The starting design is a 117-residue nanobody, modelled against RlpA, a probable bacterial endolytic peptidoglycan transglycosylase. Nothing here comes from experiment: the structures and binding effects are all computational predictions.

Target: MPRLSAVLLASVVTASACGASALETRTGRASYYSDALAGRSTASGEPYDPGELTAATRDLPFDTRVRVTRVDTGESVVVRVNDRGPFGDRRRIIDLSRAAAERLHMIREGVIEVRVEILAED

Starting nanobody: QVQLVESGGGLVQPGGSLRLSCAASRSSISDYNVGWYRQAPGKERESVASHSISGSTYYADSVKGRFTISRDNAKNTVYLQMNSLKPEDTAVYYCTTYQGLQSEYSWGQGTQVTVSS

Predicted structure:
């Protein structure tokens, strides 16, 4: 008589999604703020500081941390969302502080292709 | 387009108080971040206070503890309570609504605040 054994399938949660929450990834273009905007109010209320690693997105909660990776070089920087925008061109998904743009070596180009990974708070 | 009309400015002695009002029309302020800026003679316009859509507030260091921004969405009005006024607070005060740093801002006409020295 054949014996049917129940095979216990252990579900292995792969380490490919190691964050405390699901990461979301977006692709598009990034630009950066003019220094002439220094001290003006961001959508969070805090003034823009070109020396801080900050960004604008249309919809992410304030204080969300995101990793911005320049597609053609693989260089990345982590920024904190404190503002809203860009408005208009939907291909632009993020505006960066001057400091963040310097870390990505994008100042002369002005606009670059990026990936934006939403980071878990932990 | 939000239309904004400021009122409540005037002449006050040092240590005095004023309450500025900003009446909005043509759109609800509940859809916007709101703020107060000021411009003194010969100086650039500077942010004084802001009140985000979510209720977070910001104050310039020069006014923190003395000024309070608030809004009343039912009255479609933004307020700036200014206490312990100093001659350095003399400026034209502007109300604004905005969505972000690079967005189009709506501005009122301004109201003069003069603190006599």
């Amino acid at each position: 008589m054949p014996r049917l054994s129940a095979v216990l399938l252990a579900s292995v949660v792969t380490a490919s999604a190691c964050g405390a929450s699901a990461l979301e990834t977006r692709t598009g273009r990034a630009s950066y703020y003019s220094d002439a905007l220094a001290g003006r109010s961001t959508a969070s209320g805090e003034p823009y500081d070109p020396g801080e690693l900050t960004a604008a997105t249309r919809d992410l909660p304030f204080d969300t941390r995101v990793r911005v990776t320049r597609v053609d070089t693989g260089e990345s920087v982590v920024v904190r969302v404190n503002d809203r925008g860009p408005f208009g061109d939907r291909r632009r998904i993020i505006d960066l502080s001057r400091a963040a743009a310097e870390r990505l070596h994008m100042i002369r180009e002005g606009v670059i292709e990026v990936r934006v990974e939403i980071l878990a708070e932990d | 387009q939000v239309q904004l009309v400021e009122s409540g400015g005037g002449l006050v002695q040092p240590g005095g108080s004023l309450r500025l009002s900003c009446a909005a029309s043509r759109s609800s302020i509940s859809d916007y971040n709101v703020g107060w800026y000021r411009q003194a003679p010969g100086k650039e316009r500077e942010s004084v206070a802001s009140h985000s859509i979510s209720g977070s507030t910001y104050y310039a260091d020069s006014v923190k503890g003395r000024f309070t921004i608030s809004r009343d969405n039912a009255k479609n009005t933004v307020y700036l309570q200014m206490n312990s006024l100093k001659p350095e607070d003399t400026a034209v005060y502007y109300c604004t609504t905005y969505q972000g740093l690079q967005s189009e801002y709506s501005w009122g006409q301004g109201t003069q605040v003069t603190v006599s020295s």

Positions are counted sequentially along each chain, with no antibody numbering scheme. The nanobody sits against the target's stretch from R40 to Y48. Framework residues Y37 and S47 hydrogen-bond to target S41, CDR2 lies along target G45 to P47, and CDR3 reaches target Y33, L37, F87 and D95. Each variant is built on the incumbent, the best design so far, and compared with it.

## Y98F and Q102E

If built, would the Y98F, Q102E variant beat the incumbent at binding?

Prediction: Probably not; it would fall short. In CDR3, F98 keeps contact with target S41 but loses T42, including the tyrosine's backbone hydrogen bond. Q102 hydrogen-bonds to target D95, whereas E102 puts a negative charge beside that aspartate. Repulsion is a plausible cost, though the two substitutions are not separated.

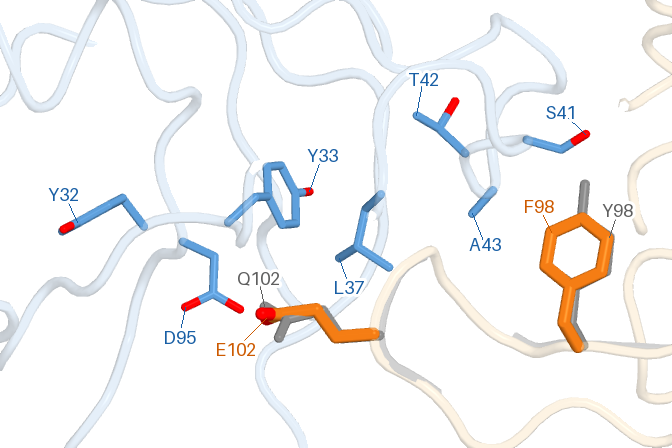
Y98F and Q102E near target S41, T42 and D95, with old side chains gray, new ones orange and target residues blue. Each close-up shows one of several predicted models, with close polar atoms joined by dashes; the text counts only contacts that most of the models share.

## Q99I and Y105L

Does the Q99I, Y105L variant bind better or worse?

Prediction: Much worse, with no reliable placement on the target. In the incumbent's CDR3, Q99 rests against target F87 and Y105 hydrogen-bonds to the backbone of target S41. Branched aliphatic side chains may fit these spots poorly, but either substitution could be responsible.

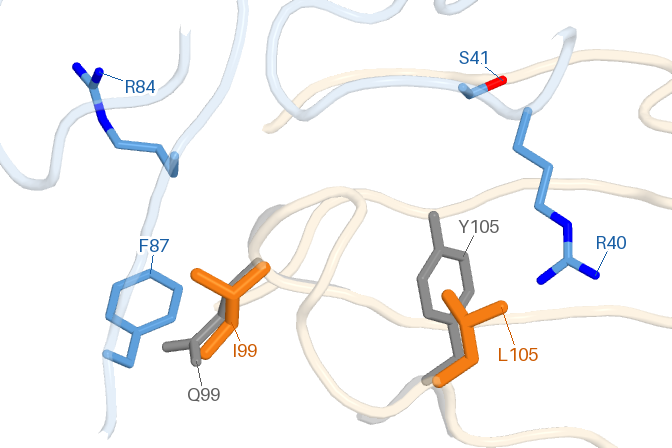
Q99I and Y105L with target R40, S41 and F87.

## Y58N and G100N

Does the Y58N, G100N variant hold the target more tightly?

Prediction: Seemingly not; its grip loosens. In CDR2, Y58 covers target G45, E46 and P47, and the smaller asparagine loses P47. In CDR3, G100 only grazes the target, while N100 meets target R84 and hydrogen-bonds to its backbone. That gain may not repay the lost ring or the glycine's flexibility.

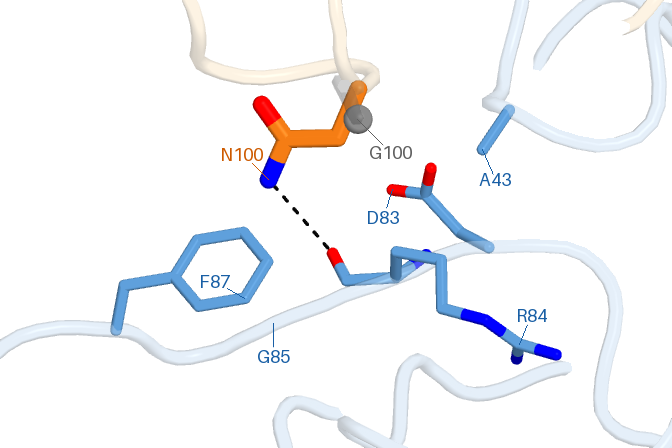
G100N beside target D83, R84 and F87.

## G100P

Is the G100P variant a poorer binder than the incumbent?

Prediction: Yes, far poorer, and it finds no dependable binding position. G100 lies close to target A43, D83, R84 and F87. Proline adds bulk and restricts the backbone, so this part of CDR3 probably needs glycine's small size or freedom to bend.

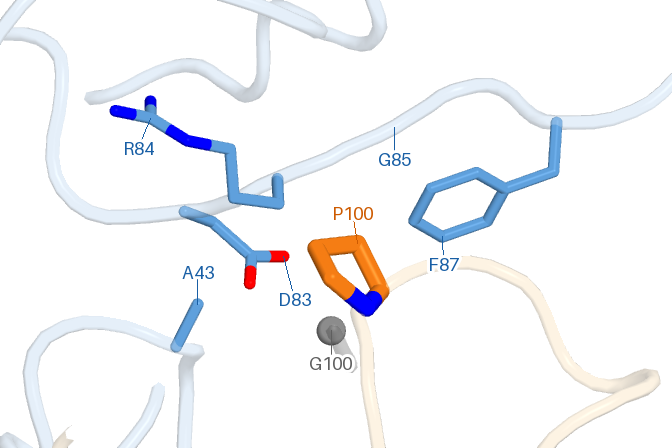
G100P laid onto the earlier design's pose, near target A43, D83, R84 and F87.

## Y58E and G100L

Would the Y58E, G100L variant outdo the incumbent?

Prediction: Probably not; it would fall far short, with no convincing docked arrangement. Glutamate replaces the ring at binder position 58 with a negative charge near target E46. Leucine may also crowd the space that G100 leaves open.

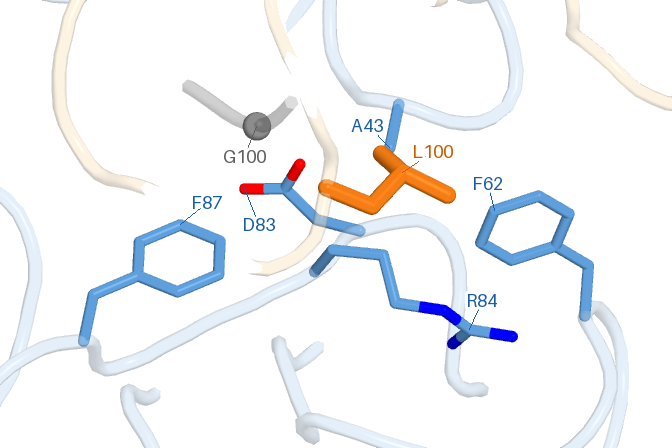
G100L laid onto the earlier design's pose, near target A43, D83, R84 and F87.

## N33Y

Is binding better or worse with N33Y?

Prediction: Much worse, and the model cannot settle the complex. N33, in CDR1, touches A43 in a target loop. Tyrosine is considerably larger, which suggests that a ring is hard to accommodate here.

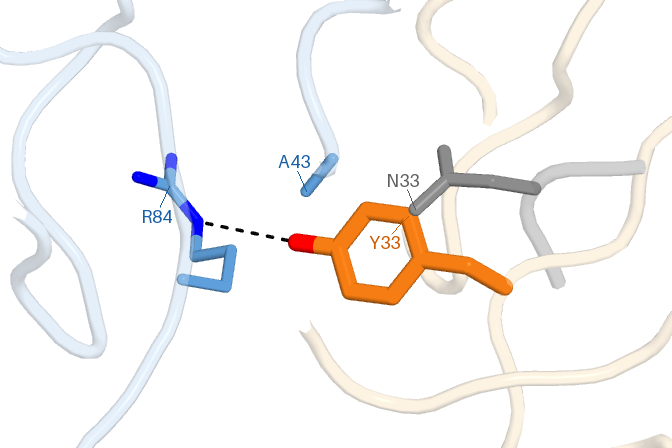
N33Y beside target A43 and R84.

## S52I and Q99A

Does the S52I, Q99A variant grip more tightly?

Prediction: Seemingly not; its grip loosens sharply and its placement is uncertain. S52, in CDR2, skims target A43 and S44, where isoleucine may be too bulky. Alanine at binder position 99 removes most of the side chain that meets target F87.

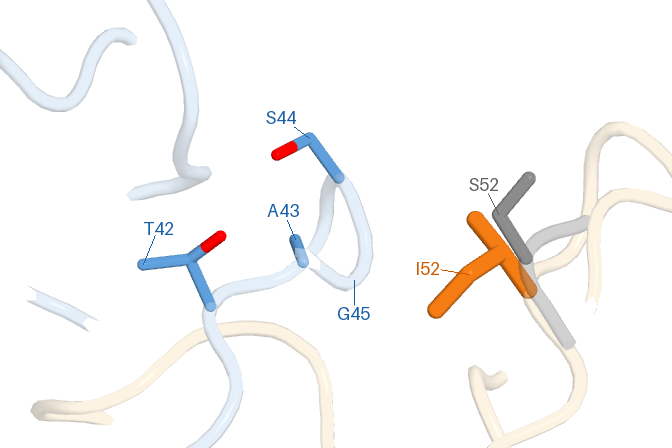
S52I beside target A43, S44 and G45.

## Q99W and Q102W

Is the Q99W, Q102W variant the poorer binder?

Prediction: Yes, by a wide margin, with no trustworthy pose. Binder Q99 meets target F87, while Q102 fits against target Y33 and L37 and bonds to D95. Aromatic neighbours might seem to suit tryptophan, but these large rings may be more than CDR3 can fit.

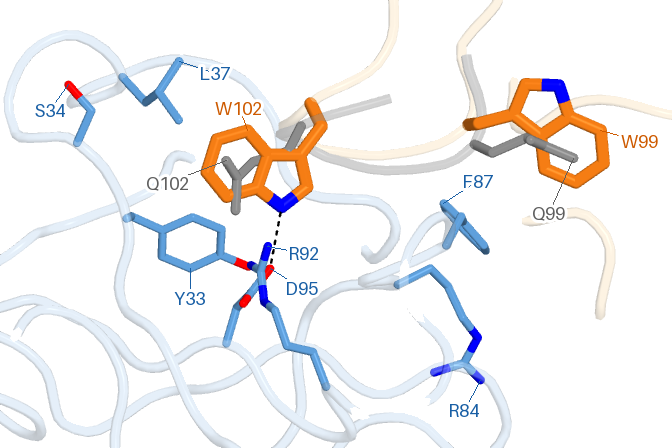
Q99W and Q102W among target Y33, L37, F87 and D95.

## N33F and S56E

Would the N33F, S56E variant bind better than the incumbent?

Prediction: Probably not; it would trail badly, with no stable placement. Phenylalanine again puts a ring where binder N33 meets target A43. S56, in CDR2, only brushes target S44, and the effect of making it acidic cannot be read separately.

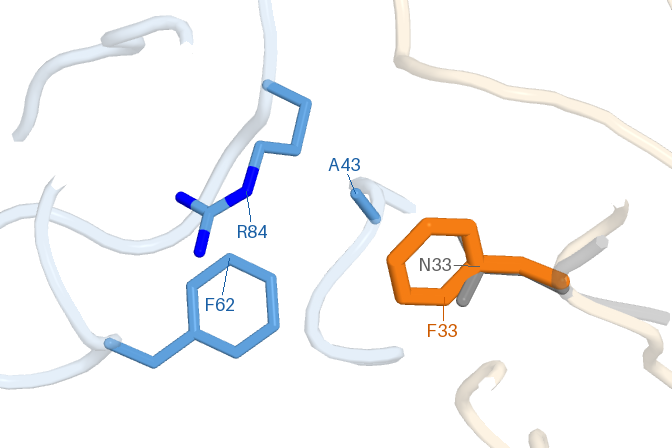
N33F near target A43, F62 and R84.

## S50G and S52G

Does binding improve or drop with S50G and S52G?

Prediction: It drops steeply, leaving the pose unresolved. Binder S50 hydrogen-bonds to the backbone of target G45, and S52 lies near A43 and S44. The glycines remove both hydroxyls and may leave CDR2 too flexible.

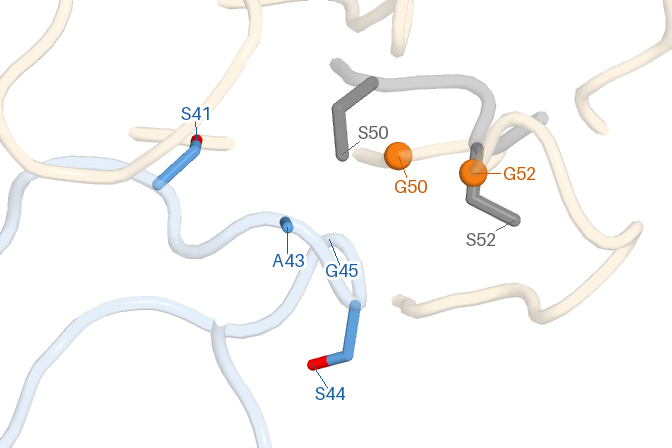
S50G and S52G facing target A43, S44 and G45.

## Y58T and Y105T

Does the Y58T, Y105T variant hold on more firmly?

Prediction: Seemingly not; its hold weakens. Binder T58 has no lasting contact, and T105 trades the bond to target S41 for a glancing touch on R40. The nanobody shifts: its N33 and Y98 find new backbone bonds, but the framework's Y37 and S47 lose bonds to target S41. The large rings may help set the orientation.

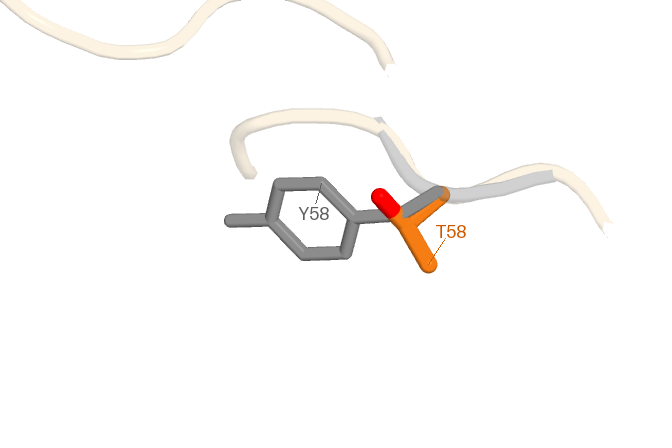
Y58T with the old binder laid onto the new pose, and no target residue close enough to draw.

## S56R and Q99L

Is the S56R, Q99L variant a poorer binder?

Prediction: No, it is a better one. Where binder S56 only brushes target S44, arginine reaches target F62 and forms a salt bridge with D63. Binder L99 keeps the contact with target F87, a natural partner for leucine. The new charge pair is the likelier explanation, though it is not tested alone. Both substitutions carry forward.

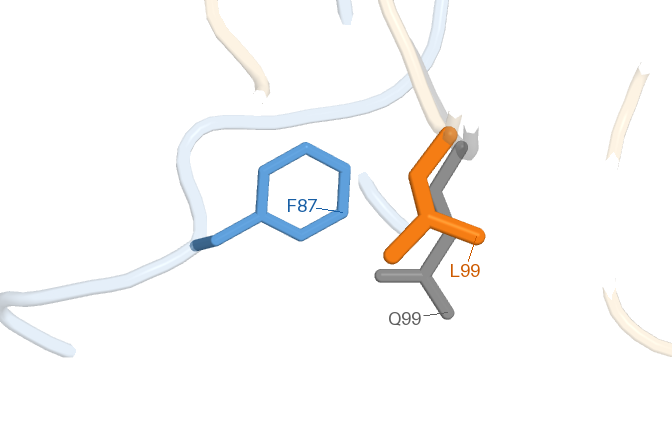
Q99L against target F87.

## Y58F and Y105E

Would the Y58F, Y105E variant beat the new incumbent?

Prediction: Probably not; it would fall far short. Binder F58 keeps the tyrosine's contacts. Y105, which now lies against target R40 as well as bonding to S41, becomes a glutamate that forms a salt bridge with R40. Binder R56 loses touch with target F62. These contacts do not readily explain so large a drop.

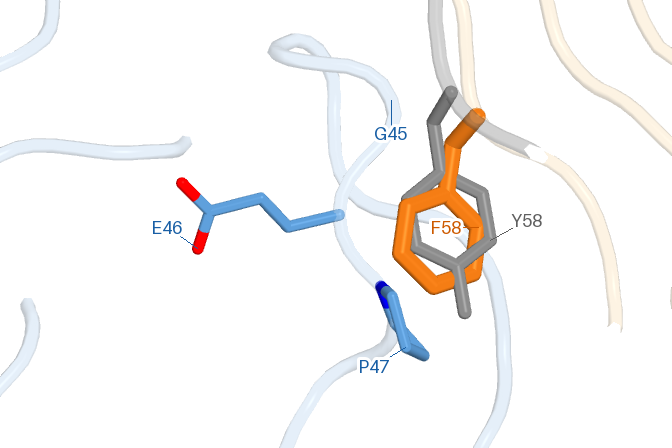
Y58F over target G45, E46 and P47.

## Y105F

Does the Y105F variant bind better or worse?

Prediction: Better; binding improves. Removing the hydroxyl costs the hydrogen bond to the backbone of target S41, and F105 touches R40 and S41 only lightly. The contacts do not explain the gain, but that bond is evidently dispensable when the ring stays. F105 joins the incumbent.

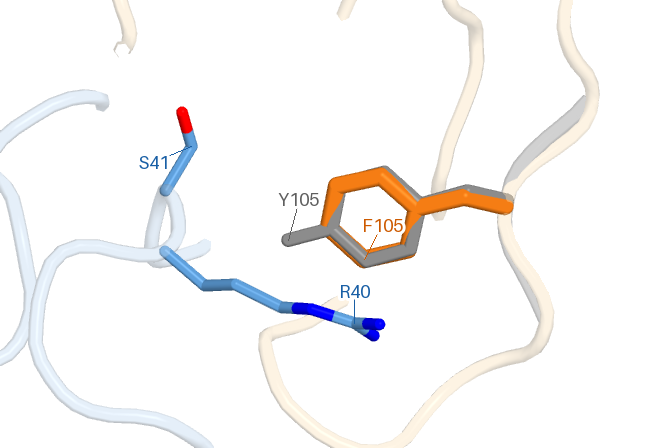
Y105F beside target R40 and S41.

## Y98F and E104P

Does the Y98F, E104P variant cling more tightly?

Prediction: Seemingly not; its grip loosens. Binder F98 again keeps target S41 and gives up T42. Neither glutamate nor proline at binder position 104 makes steady contact, so any cost there may come from reshaping CDR3.

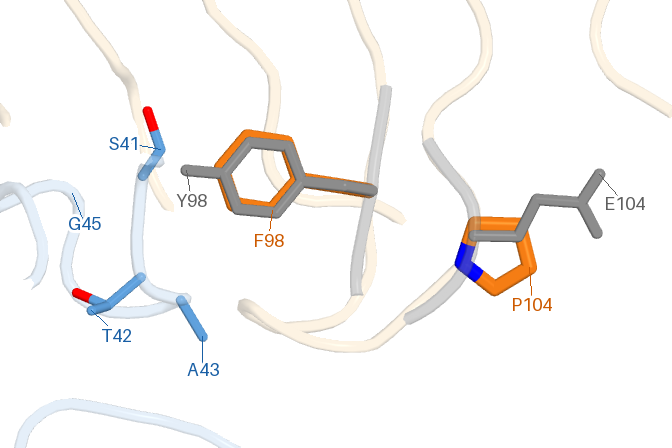
Y98F and E104P, with target S41, T42, A43 and G45.

## N33Y and Y98W

Is the N33Y, Y98W variant poorer at binding?

Prediction: Yes, much poorer. Binder Y33 reaches target F62 as well as A43, and W98 keeps the S41 contact and the backbone bond to T42. However, binder S50 loses its bond to target G45. The larger rings may push CDR2 out of place, consistent with the earlier results for rings at position 33.

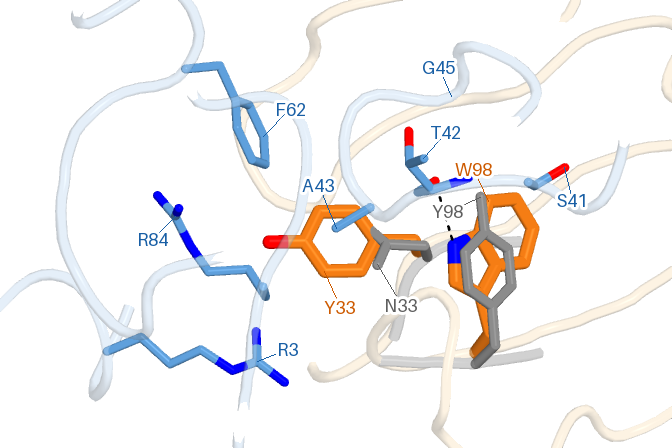
N33Y and Y98W around target S41, T42, A43 and F62.

## S52T and Y98F

Would the S52T, Y98F variant surpass the incumbent?

Prediction: Most likely, yes. Threonine's extra methyl turns a light touch on target S44 into a snug one, while binder F98 again gives up T42. Binder S50 settles against target G45, R56 bonds to the backbone of S44, and L101 picks up T42, although N33 leaves A43. Y98F also appears in variants that fall short, so its effect may depend on its partner. Both substitutions are kept.

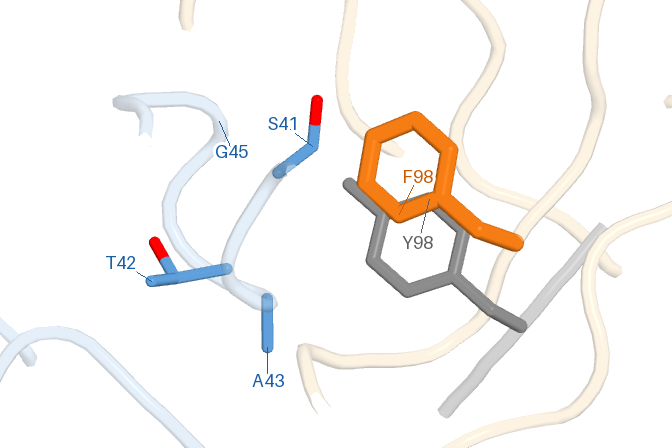
Y98F near target S41, T42, A43 and G45.

## What this target wants

The best design carries S52T, S56R, Y98F, Q99L and Y105F. It is predicted to bind far better than the start, with a confidently modelled interface.

Final nanobody: QVQLVESGGGLVQPGGSLRLSCAASRSSISDYNVGWYRQAPGKERESVASHTISGRTYYADSVKGRFTISRDNAKNTVYLQMNSLKPEDTAVYYCTTFLGLQSEFSWGQGTQVTVSS

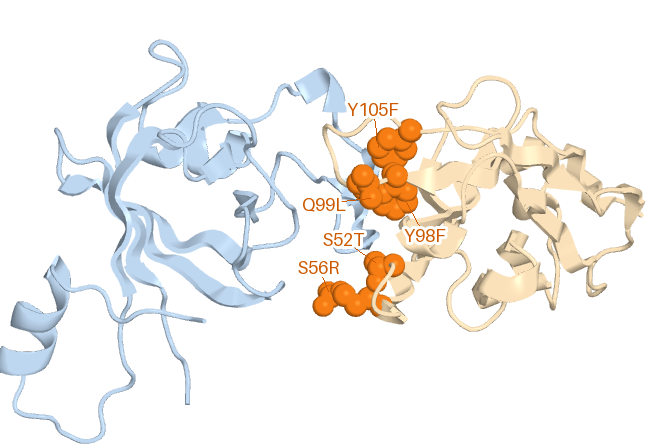
The final complex, with the target pale blue, the binder pale orange and the side chains that differ from the start as orange spheres.

The predictions favor a close fit along the target's R40 to P47 stretch. Binder Y37 hydrogen-bonds to target S41, and small hydroxyl side chains at 50 and 52 meet G45 and S44. Arginine at 56 pairs with target D63, and tyrosine at 58 covers G45 to P47.

In CDR3, they favor phenylalanine at 105 beside target R40 and S41, and, alongside T52, phenylalanine at 98. Glycine stays at 100, and leucine is accepted at 99. L101, never varied, nestles among target Y33, L37, R40, T42 and Y48, with neutral Q102 beside it.

They disfavor aromatic rings at binder position 33 and proline at 100. With less certainty, since these changes come in pairs, they also argue against an acid near target D95, tryptophans in CDR3, glycines at 50 and 52, and removing the rings at 58 or 105. In these models, an added hydrogen bond or salt bridge is no guarantee of a better fit.